# Side-chain changes in a minibinder against a hemerythrin domain

The target was a hemerythrin domain-containing protein from Chitinophagaceae.

Target sequence: MNEEKKPIKRSKELTPLSKEHHEGLLFGWKIKQGLKNGTDHALIARYIQWFWDNDLQMHFRKEEAILAPHLSGGNEWVQRMFADHAAIKVLVEQCAKTIDENSFIKLADAVHDHIRFEERILFPYAEKEIPAETLAAMFEELNKIDKKATWEDEFWMRK

Starting minibinder: SREGREAALDFLDEMLESGDPEFMAHRKQLKEIYDAIASGDPAAKQLIIDLVKEVSGNKGSSTYKFMRPIEQDIVYDN

Backbone model:
């Protein structure tokens, strides 16, 4: 018997971060698809470094600088967020060093699991703990439009 | 392929469980697609094509970005 799935209620104020999480989930798919397509590992490694430099690092900085200060630093989920961010940075560095399928898969999985944790556990906790007027102020900072670099080589697409 | 179906179901599972308003606007269609893929219903391909066409006017949208991989995995079998 399939259990009916209910969407997570995401506050408007955290939607900018949740939208950035979409790119992180796609990042994991793109890596795995590139491996399936037989893409040169050096190209995949360059894409990983590009994504870290132009997307993921700033996303983590926003969470650490804008979201975390309004939560207890002793909270286990806040601590996990920082630990996951640090671990992912190490995995990005390892991908650049070893340039191999195992490191790529470990990184893709770590990013996927981290995003699922934030969407299902950390963000609901934050929405409950942070007062509405503070969430509104955070939204102003999180909703600023950033121009993002583009990546041209869609090695994950067939042909 | 089996791997393609598993990847597509994983993405659809995330989209259906997400609180993102862009996915919620298409929740009924996303659920129909999920069920069709999971049951092996050949209607899945046309449902995917229809949704991709519906949202293709905004290639920056979250729905389009996730549906394009799903279309690749299910409709364009290689």
């Amino acid at each position: 018997m399939n259990e009916e799935k209910k969407p997570i209620k995401r506050s408007k104020e955290l939607t900018p971060l949740s939208k950035e999480h979409h790119e992180g989930l796609l990042f994991g798919w793109k890596i795995k698809q590139g491996l399936k397509n037989g893409t040169d590992h050096a190209l995949i490694a360059r894409y990983i470094q590009w994504f870290w430099d132009n997307d993921l690092q700033m996303h983590f900085r926003k969470e650490e600088a804008i979201l975390a200060p309004h939560l207890s630093g002793g909270n286990e989920w806040v601590q996990r967020m920082f630990a996951d961010h640090a671990a992912i940075k190490v995995l990005v560095e390892q991908c650049a060093k070893t340039i191999d399928e195992n490191s790529f898969i470990k990184l893709a999985d770590a990013v996927h699991d981290h995003i699922r944790f934030e969407e299902r556990i950390l963000f609901p906790y934050a929405e409950k703990e942070i007062p509405a007027e503070t969430l509104a102020a955070m939204f102003e900072e999180l909703n600023k439009i950033d121009k993002k670099a583009t990546w041209e080589d869609e090695f994950w697409m067939r042909k | 392929s089996r791997e393609g179906r598993e990847a597509a179901l994983d993405f659809l599972d995330e989209m259906l469980e997400s609180g993102d308003p862009e996915f919620m606007a298409h929740r009924k269609q996303l659920k129909e697609i999920y069920d069709a893929i999971a049951s092996g219903d050949p209607a899945a391909k046309q449902l995917i094509i229809d949704l991709v066409k519906e949202v293709s006017g905004n290639k920056g949208s979250s729905t389009y970005k996730f549906m394009r991989p799903i279309e690749q995995d299910i409709v364009y079998d290689n």

All structures and changes in binding described here were computed, not measured.

## Around the target's Trp29 and His112

Step 1 tested V55I with D73S, and the predicted verdict was neutral. Binder position 55, in helix 3, had no steady contact with the target as either valine or isoleucine. In helix 4, Asp73 had rested against the target's Trp29 and hydrogen-bonded to it, whereas the shorter serine only grazed it. That bond therefore seemed dispensable. The starting design remained the template, the best design so far and the one on which changes were made.

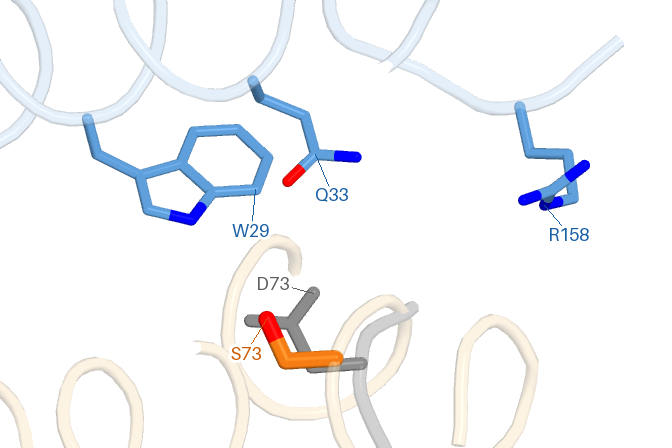
D73S beside target Trp29, Gln33 and Arg158, with the old side chain gray, the new one orange and the target's residues blue. Only one of the repeated predictions is pictured each time, with dashes for its possible hydrogen bonds; the text goes by what most predictions agree on, which may be fewer bonds.

After D10K and K65N in step 2, the modelled interface was plausibly as stable as before. In helix 1, Lys10 lay against the target's His112, which Asp10 had hardly reached, but brought its positive charge near the target's Lys32. In helix 4, Asn65 gave up the lysine's salt bridge to target Glu23 and most of its contact with Leu26. Gains and losses may have cancelled, and neither change was kept.

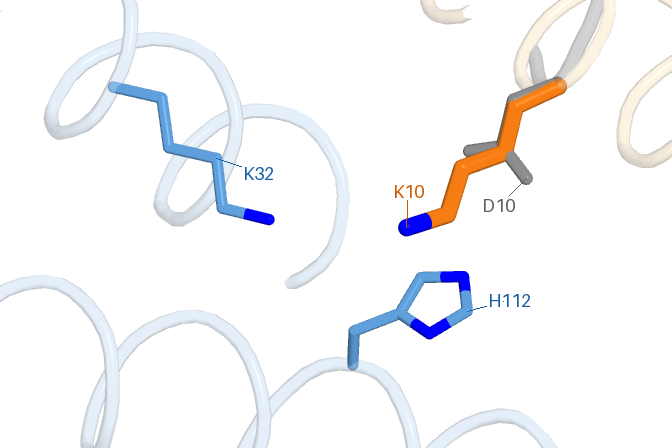
D10K with target Lys32 and His112.

In step 3, R27Q and D73W yielded a binder predicted to be about equivalent to the template. Gln27, in helix 2, lost the arginine's contact with target Pro7. Trp73 still lay against target Trp29, without the aspartate's hydrogen bond. Elsewhere, the binder's Phe11 came away from target Leu26 and Trp29, and its Arg68 lost a salt bridge to target Glu154. With no net benefit from the pair, the template stood.

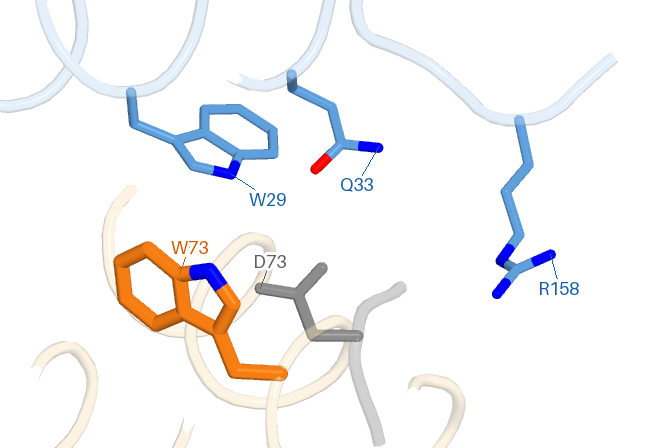
D73W with target Trp29, Gln33 and Arg158.

## The target helix bearing His22 and Leu26

F11I, in step 4, probably impaired binding, according to the prediction. From helix 1, Phe11 had covered a hydrophobic patch formed by the target's Leu25, Leu26 and Trp29, while isoleucine reached only Trp29. As a single change, this suggested that hydrophobicity alone was insufficient and that the ring's reach mattered. Phe11 stayed.

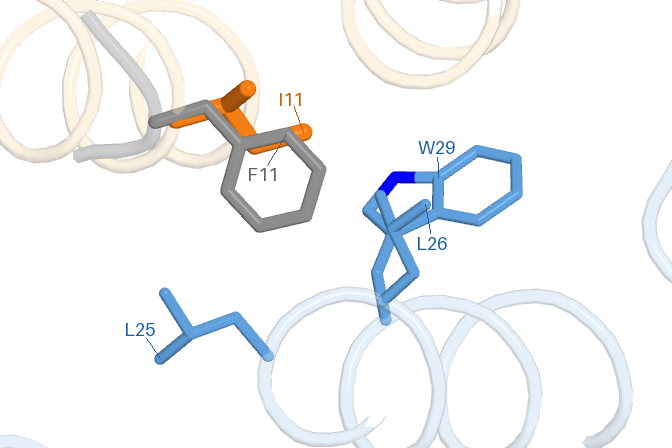
F11I with target Leu25, Leu26 and Trp29.

Applied in step 5, K65Y was predicted to be detrimental to binding and was dropped. The tyrosine still touched target Leu26 and also lay against Glu23, but a hydrogen bond replaced the salt bridge to that glutamate. Lost charge was unlikely to be the whole reason, since asparagine had been tolerated here alongside D10K. The bulky, rigid ring may have suited the site poorly.

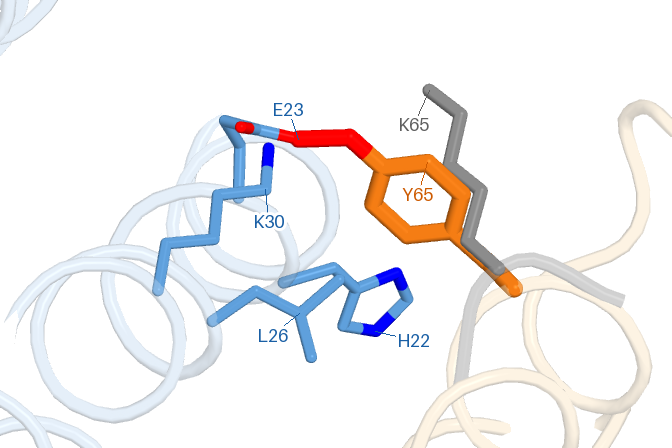
K65Y with target His22, Glu23, Leu26 and Lys30.

Step 6 tested D20E with N78Y, and the computed verdict was a gain. In the loop after helix 1, Asp20 had simply touched the target's His22, whereas glutamate, one methylene longer, hydrogen-bonded to it. The binder's terminal residue 78 made no steady target contact before or after. The new bond was the visible difference, though the paired changes could not be credited separately. Both entered the template.

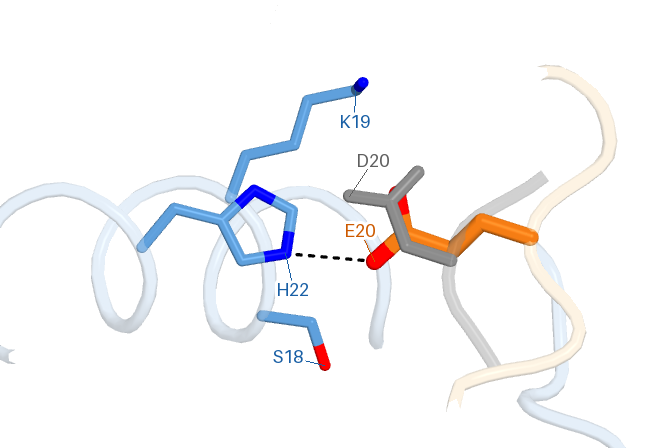
D20E with target Ser18, Lys19 and His22.

After E20K and F66M in step 7, the modelled interface was plausibly far less stable. Lys20 lost the hydrogen bond to target His22 and only brushed that residue and the like-charged Lys19. In helix 4, Phe66 had spanned target His22, Leu25 and Leu26, but methionine missed Leu25. The binder's Ser62 and Lys65 also lost packing against His22 and Leu26, respectively. The charge reversal, the missing ring or both could have been responsible, and neither change was kept.

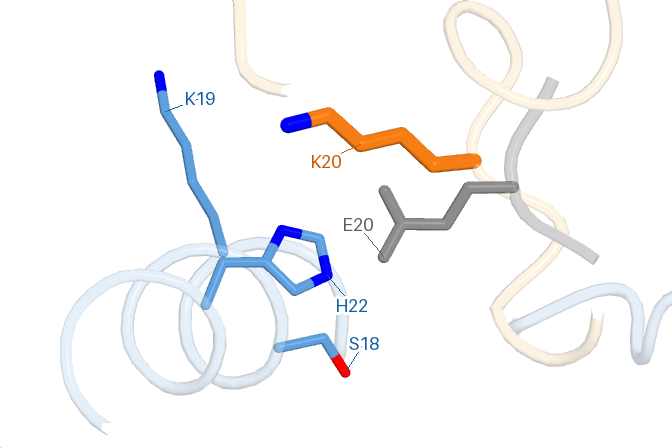
E20K with target Ser18, Lys19 and His22.

## The target's terminal loops and the binder's fourth helix

In step 8, K31I yielded a binder expected to match the template. Lys31, in helix 2, had only skimmed the target's Glu3, and isoleucine made no steady contact. A new contact between binder Asp35 and target Met1 brought no evident benefit. The position appeared peripheral, and the lysine stayed.

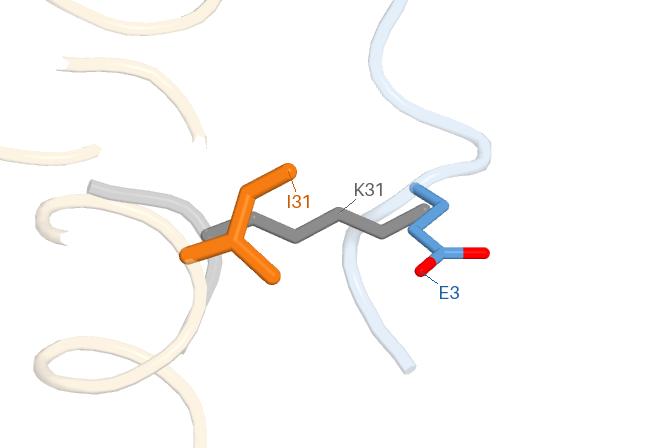
K31I with target Glu3.

K65L and Q72A, in step 9, probably impaired binding by a wide margin, as modelled. Both lay in helix 4. Leu65 could not form the salt bridge to target Glu23 and scarcely reached Leu26. Gln72 had nestled among the target's Trp29, Met157 and Arg158 while hydrogen-bonding to the backbone of Trp156 and Arg158. Alanine kept only the Trp29 contact. Losing that link to the target's C-terminal loop may have compounded the loss at position 65, and both changes were rejected.

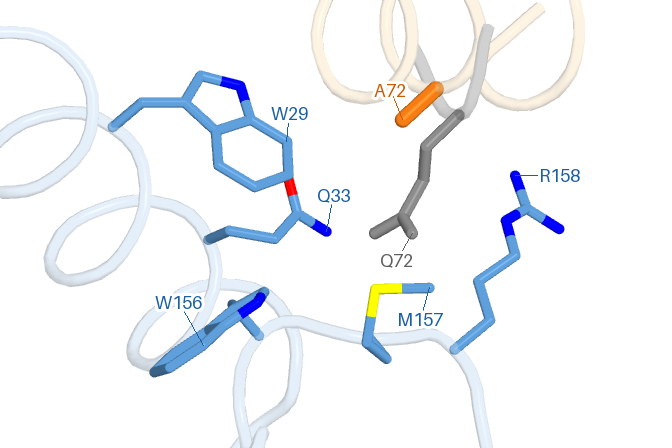
Q72A with target Trp29, Gln33, Trp156, Met157 and Arg158.

Applied in step 10, G19D was predicted to be beneficial for binding. Gly19, in the loop after helix 1, had made only glancing contact with target Ile8. Aspartate lay against the target's Pro7 and Lys9 and hydrogen-bonded to the backbone of Arg10. A short acidic side chain seemed well suited to this basic N-terminal stretch, apparently outweighing a lost backbone hydrogen bond between binder Tyr76 and target Arg158. Asp19 joined the template.

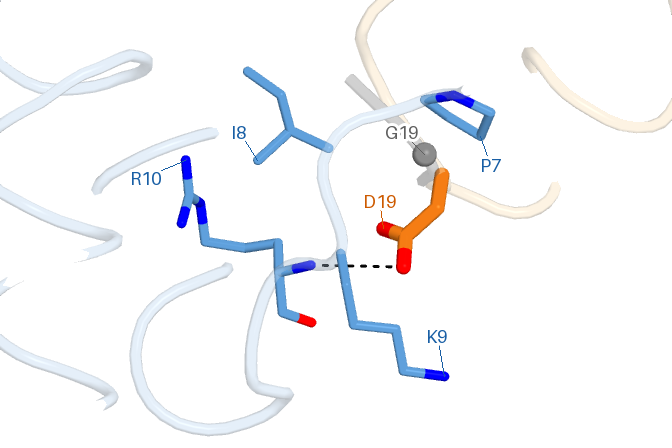
G19D with target Pro7, Ile8, Lys9 and Arg10.

Step 11 tested R68P, and the predicted verdict was a large loss. Arg68 had formed a salt bridge with target Glu154 and leaned on Met157. The variant could not be placed reliably on the target, so its contacts could not be read. Proline lacks the amide hydrogen that a helix uses for bonding, and a second one directly before the binder's Pro69 may have distorted helix 4. The arginine stayed.

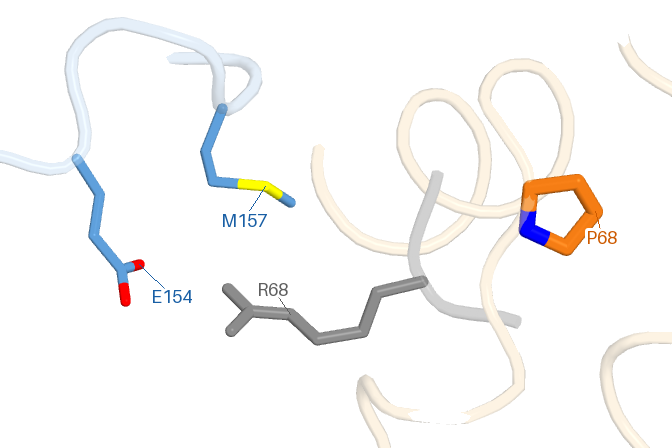
R68P laid onto the earlier design's pose, with target Glu154 and Met157.

After P69I and D73M in step 12, the computed interface was plausibly less stable. Both new side chains in helix 4 touched target Trp29, but the aspartate's hydrogen bond was gone. The binder's Asp10, Phe66 and Gln72 also lost packing against target His112, Leu25 and Trp29, respectively, while its Tyr78 picked up target Asn37. The bulkier pair may have shifted the way the binder sat, and the template was left unchanged.

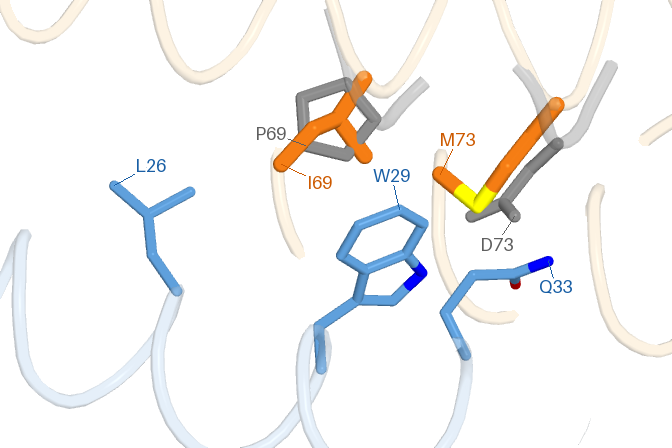
P69I and D73M with target Leu26, Trp29 and Gln33.

In step 13, E20D and Q72L yielded a binder predicted to be on a par with the template. Asp20 kept the salt bridge that Glu20 was by then making to target Lys19, but lost the bond to His22. Leu72 still covered target Trp29 and Met157, although it could not hydrogen-bond to the loop. That retained packing may have been enough, helped by new contacts such as a salt bridge from binder Glu22 to target Lys19. Neither change was carried forward.

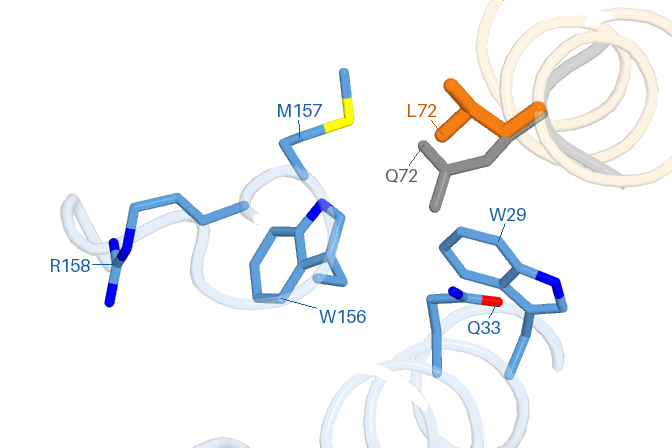
Q72L with target Trp29, Gln33, Trp156, Met157 and Arg158.

## From the target's Arg116 across to Trp29

E14Y and P69A, in step 14, probably improved binding, by the prediction. In helix 1, Glu14 had touched target Leu25 and formed a salt bridge with Arg116, but sat close to the like-charged Glu119. Tyrosine removed that repulsion and spread across target His22, Leu25 and Arg116. Ala69 kept the contact with target Trp29 and may have suited helix 4 better than proline. Either change could have supplied the gain, which came despite binder Gln72 losing its bond to target Trp156. Both entered the template.

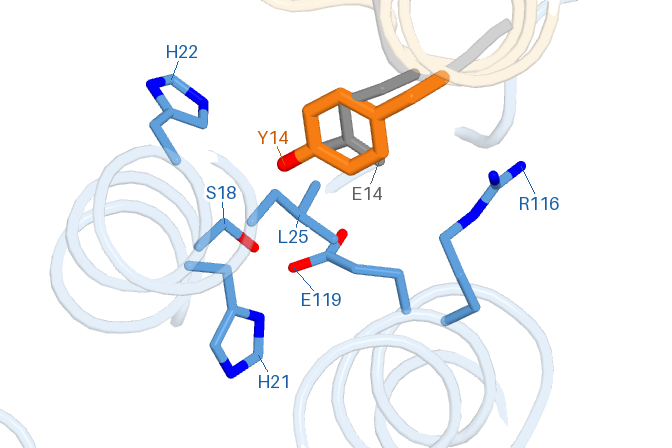
E14Y with target Ser18, His21, His22, Leu25, Arg116 and Glu119.

Applied together in step 15, E17I and D19Y were predicted to be detrimental to binding. Glu17, in helix 1, had made salt bridges to target Arg116 and Arg120 and a main-chain hydrogen bond with Ile8, whereas isoleucine merely rested on Arg120. Tyr19 gave up the aspartate's hold on the target's N-terminal loop and only grazed Arg10. Removing two acids from a basic surface was the likely cost, and both acids stayed.

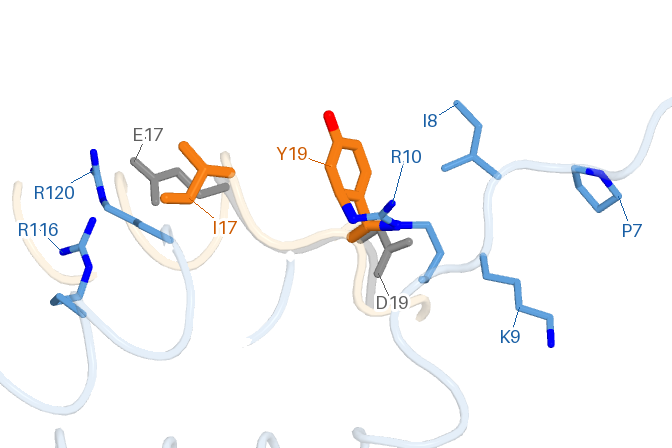
E17I and D19Y with target Pro7, Ile8, Lys9, Arg10, Arg116 and Arg120.

Step 16 tested R27L with K65Y, and the computed verdict was a large loss. In the template, Arg27 lay against target Pro7 and hydrogen-bonded to the backbone of Lys5, while Lys65 engaged target Glu23 and Leu26. The variant's placement was too uncertain for new contacts to explain the result. K65Y had already been unfavorable alone, and R27L may have added to the harm, though the template had changed since then. The pair was dropped.

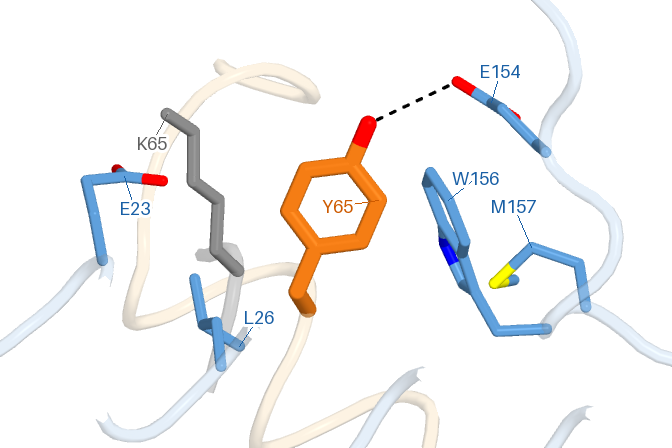
K65Y with target Glu23, Leu26, Glu154, Trp156 and Met157.

After Y14F and D73S in step 17, the modelled interface was plausibly as stable as before. Phe14 covered target His22, Leu25 and Arg116 as tyrosine had, and also touched Glu119, suggesting that the hydroxyl was not essential. Ser73 lost packing against target Trp29 but this time kept a hydrogen bond to it. The template stood.

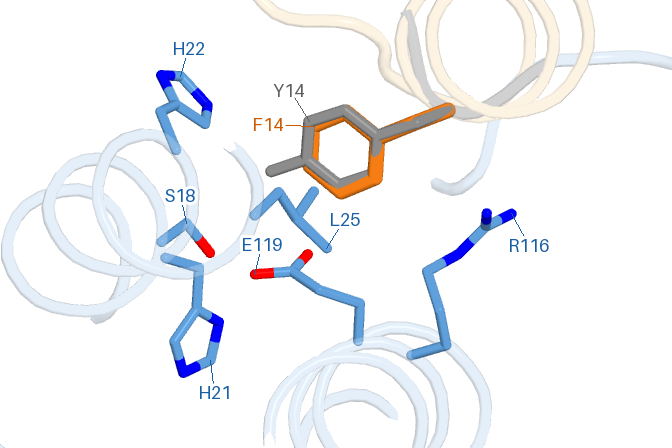
Y14F with target Ser18, His21, His22, Leu25, Arg116 and Glu119.

In step 18, D73Q yielded a binder expected to be equivalent to the template. The longer, neutral glutamine left target Trp29 and hydrogen-bonded to Gln33, one turn along the same helix. One polar contact may simply have replaced another, and the negative charge appeared unnecessary. Asp73 was retained.

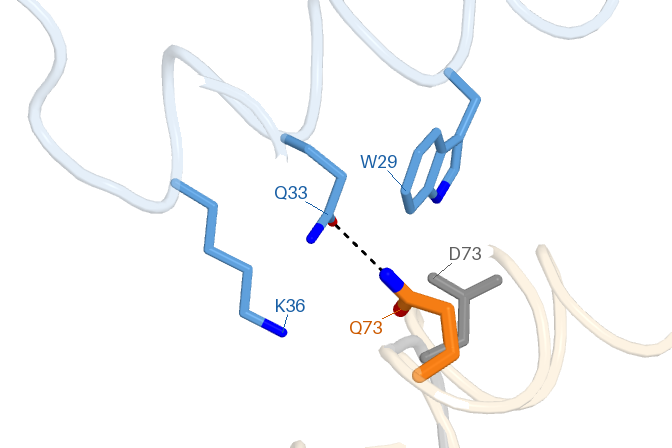
D73Q with target Trp29, Gln33 and Lys36.

## The interface as a whole

The best design of the series was the one from step 14, carrying E14Y, G19D, D20E, P69A and N78Y. It was predicted to bind far better than the starting design, and its interface was modelled with confidence.

Final minibinder: SREGREAALDFLDYMLESDEPEFMAHRKQLKEIYDAIASGDPAAKQLIIDLVKEVSGNKGSSTYKFMRAIEQDIVYDY

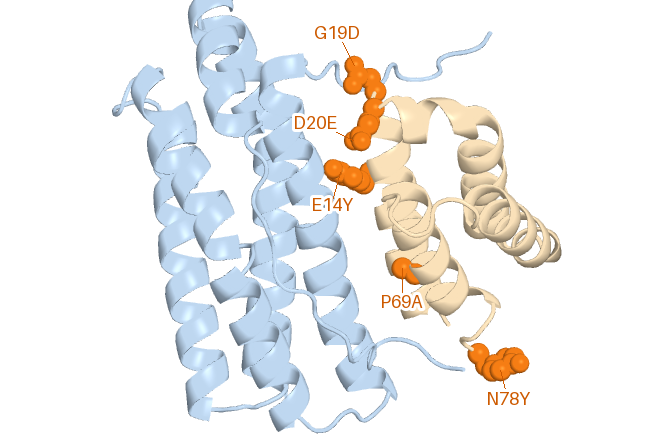
The whole final complex, with the target pale blue, the binder pale orange and the side chains that differ from the start as orange spheres.

Against this target, the predictions favored aromatic rings over the patch formed by its His22, Leu25, Leu26 and Trp29. The binder supplied these with Phe11, Phe66 and tyrosine or phenylalanine at position 14, although only Phe11 was tested alone. Beside them, acidic residues were favored toward the target's basic surface: Asp19 on its N-terminal loop, Glu17 facing its Arg116 and Arg120, and glutamate or aspartate at position 20 near its Lys19 and His22. The evidence was cleanest for Asp19.

Along binder helix 4, the favored arrangement was Lys65 facing target Glu23, Arg68, a small residue at 69, and a side chain at 72 long enough to span target Trp29 and Met157. Binder positions 31, 55 and 73 appeared tolerant. The predictions argued against isoleucine at 11, tyrosine at 65 and proline at 68. With less certainty, because the changes came in pairs, they also disfavored a positive charge at 20, hydrophobic replacements for the acids at 17 and 19, leucine at 27 or 65, loss of the ring at 66, a branched residue at 69 and alanine at 72.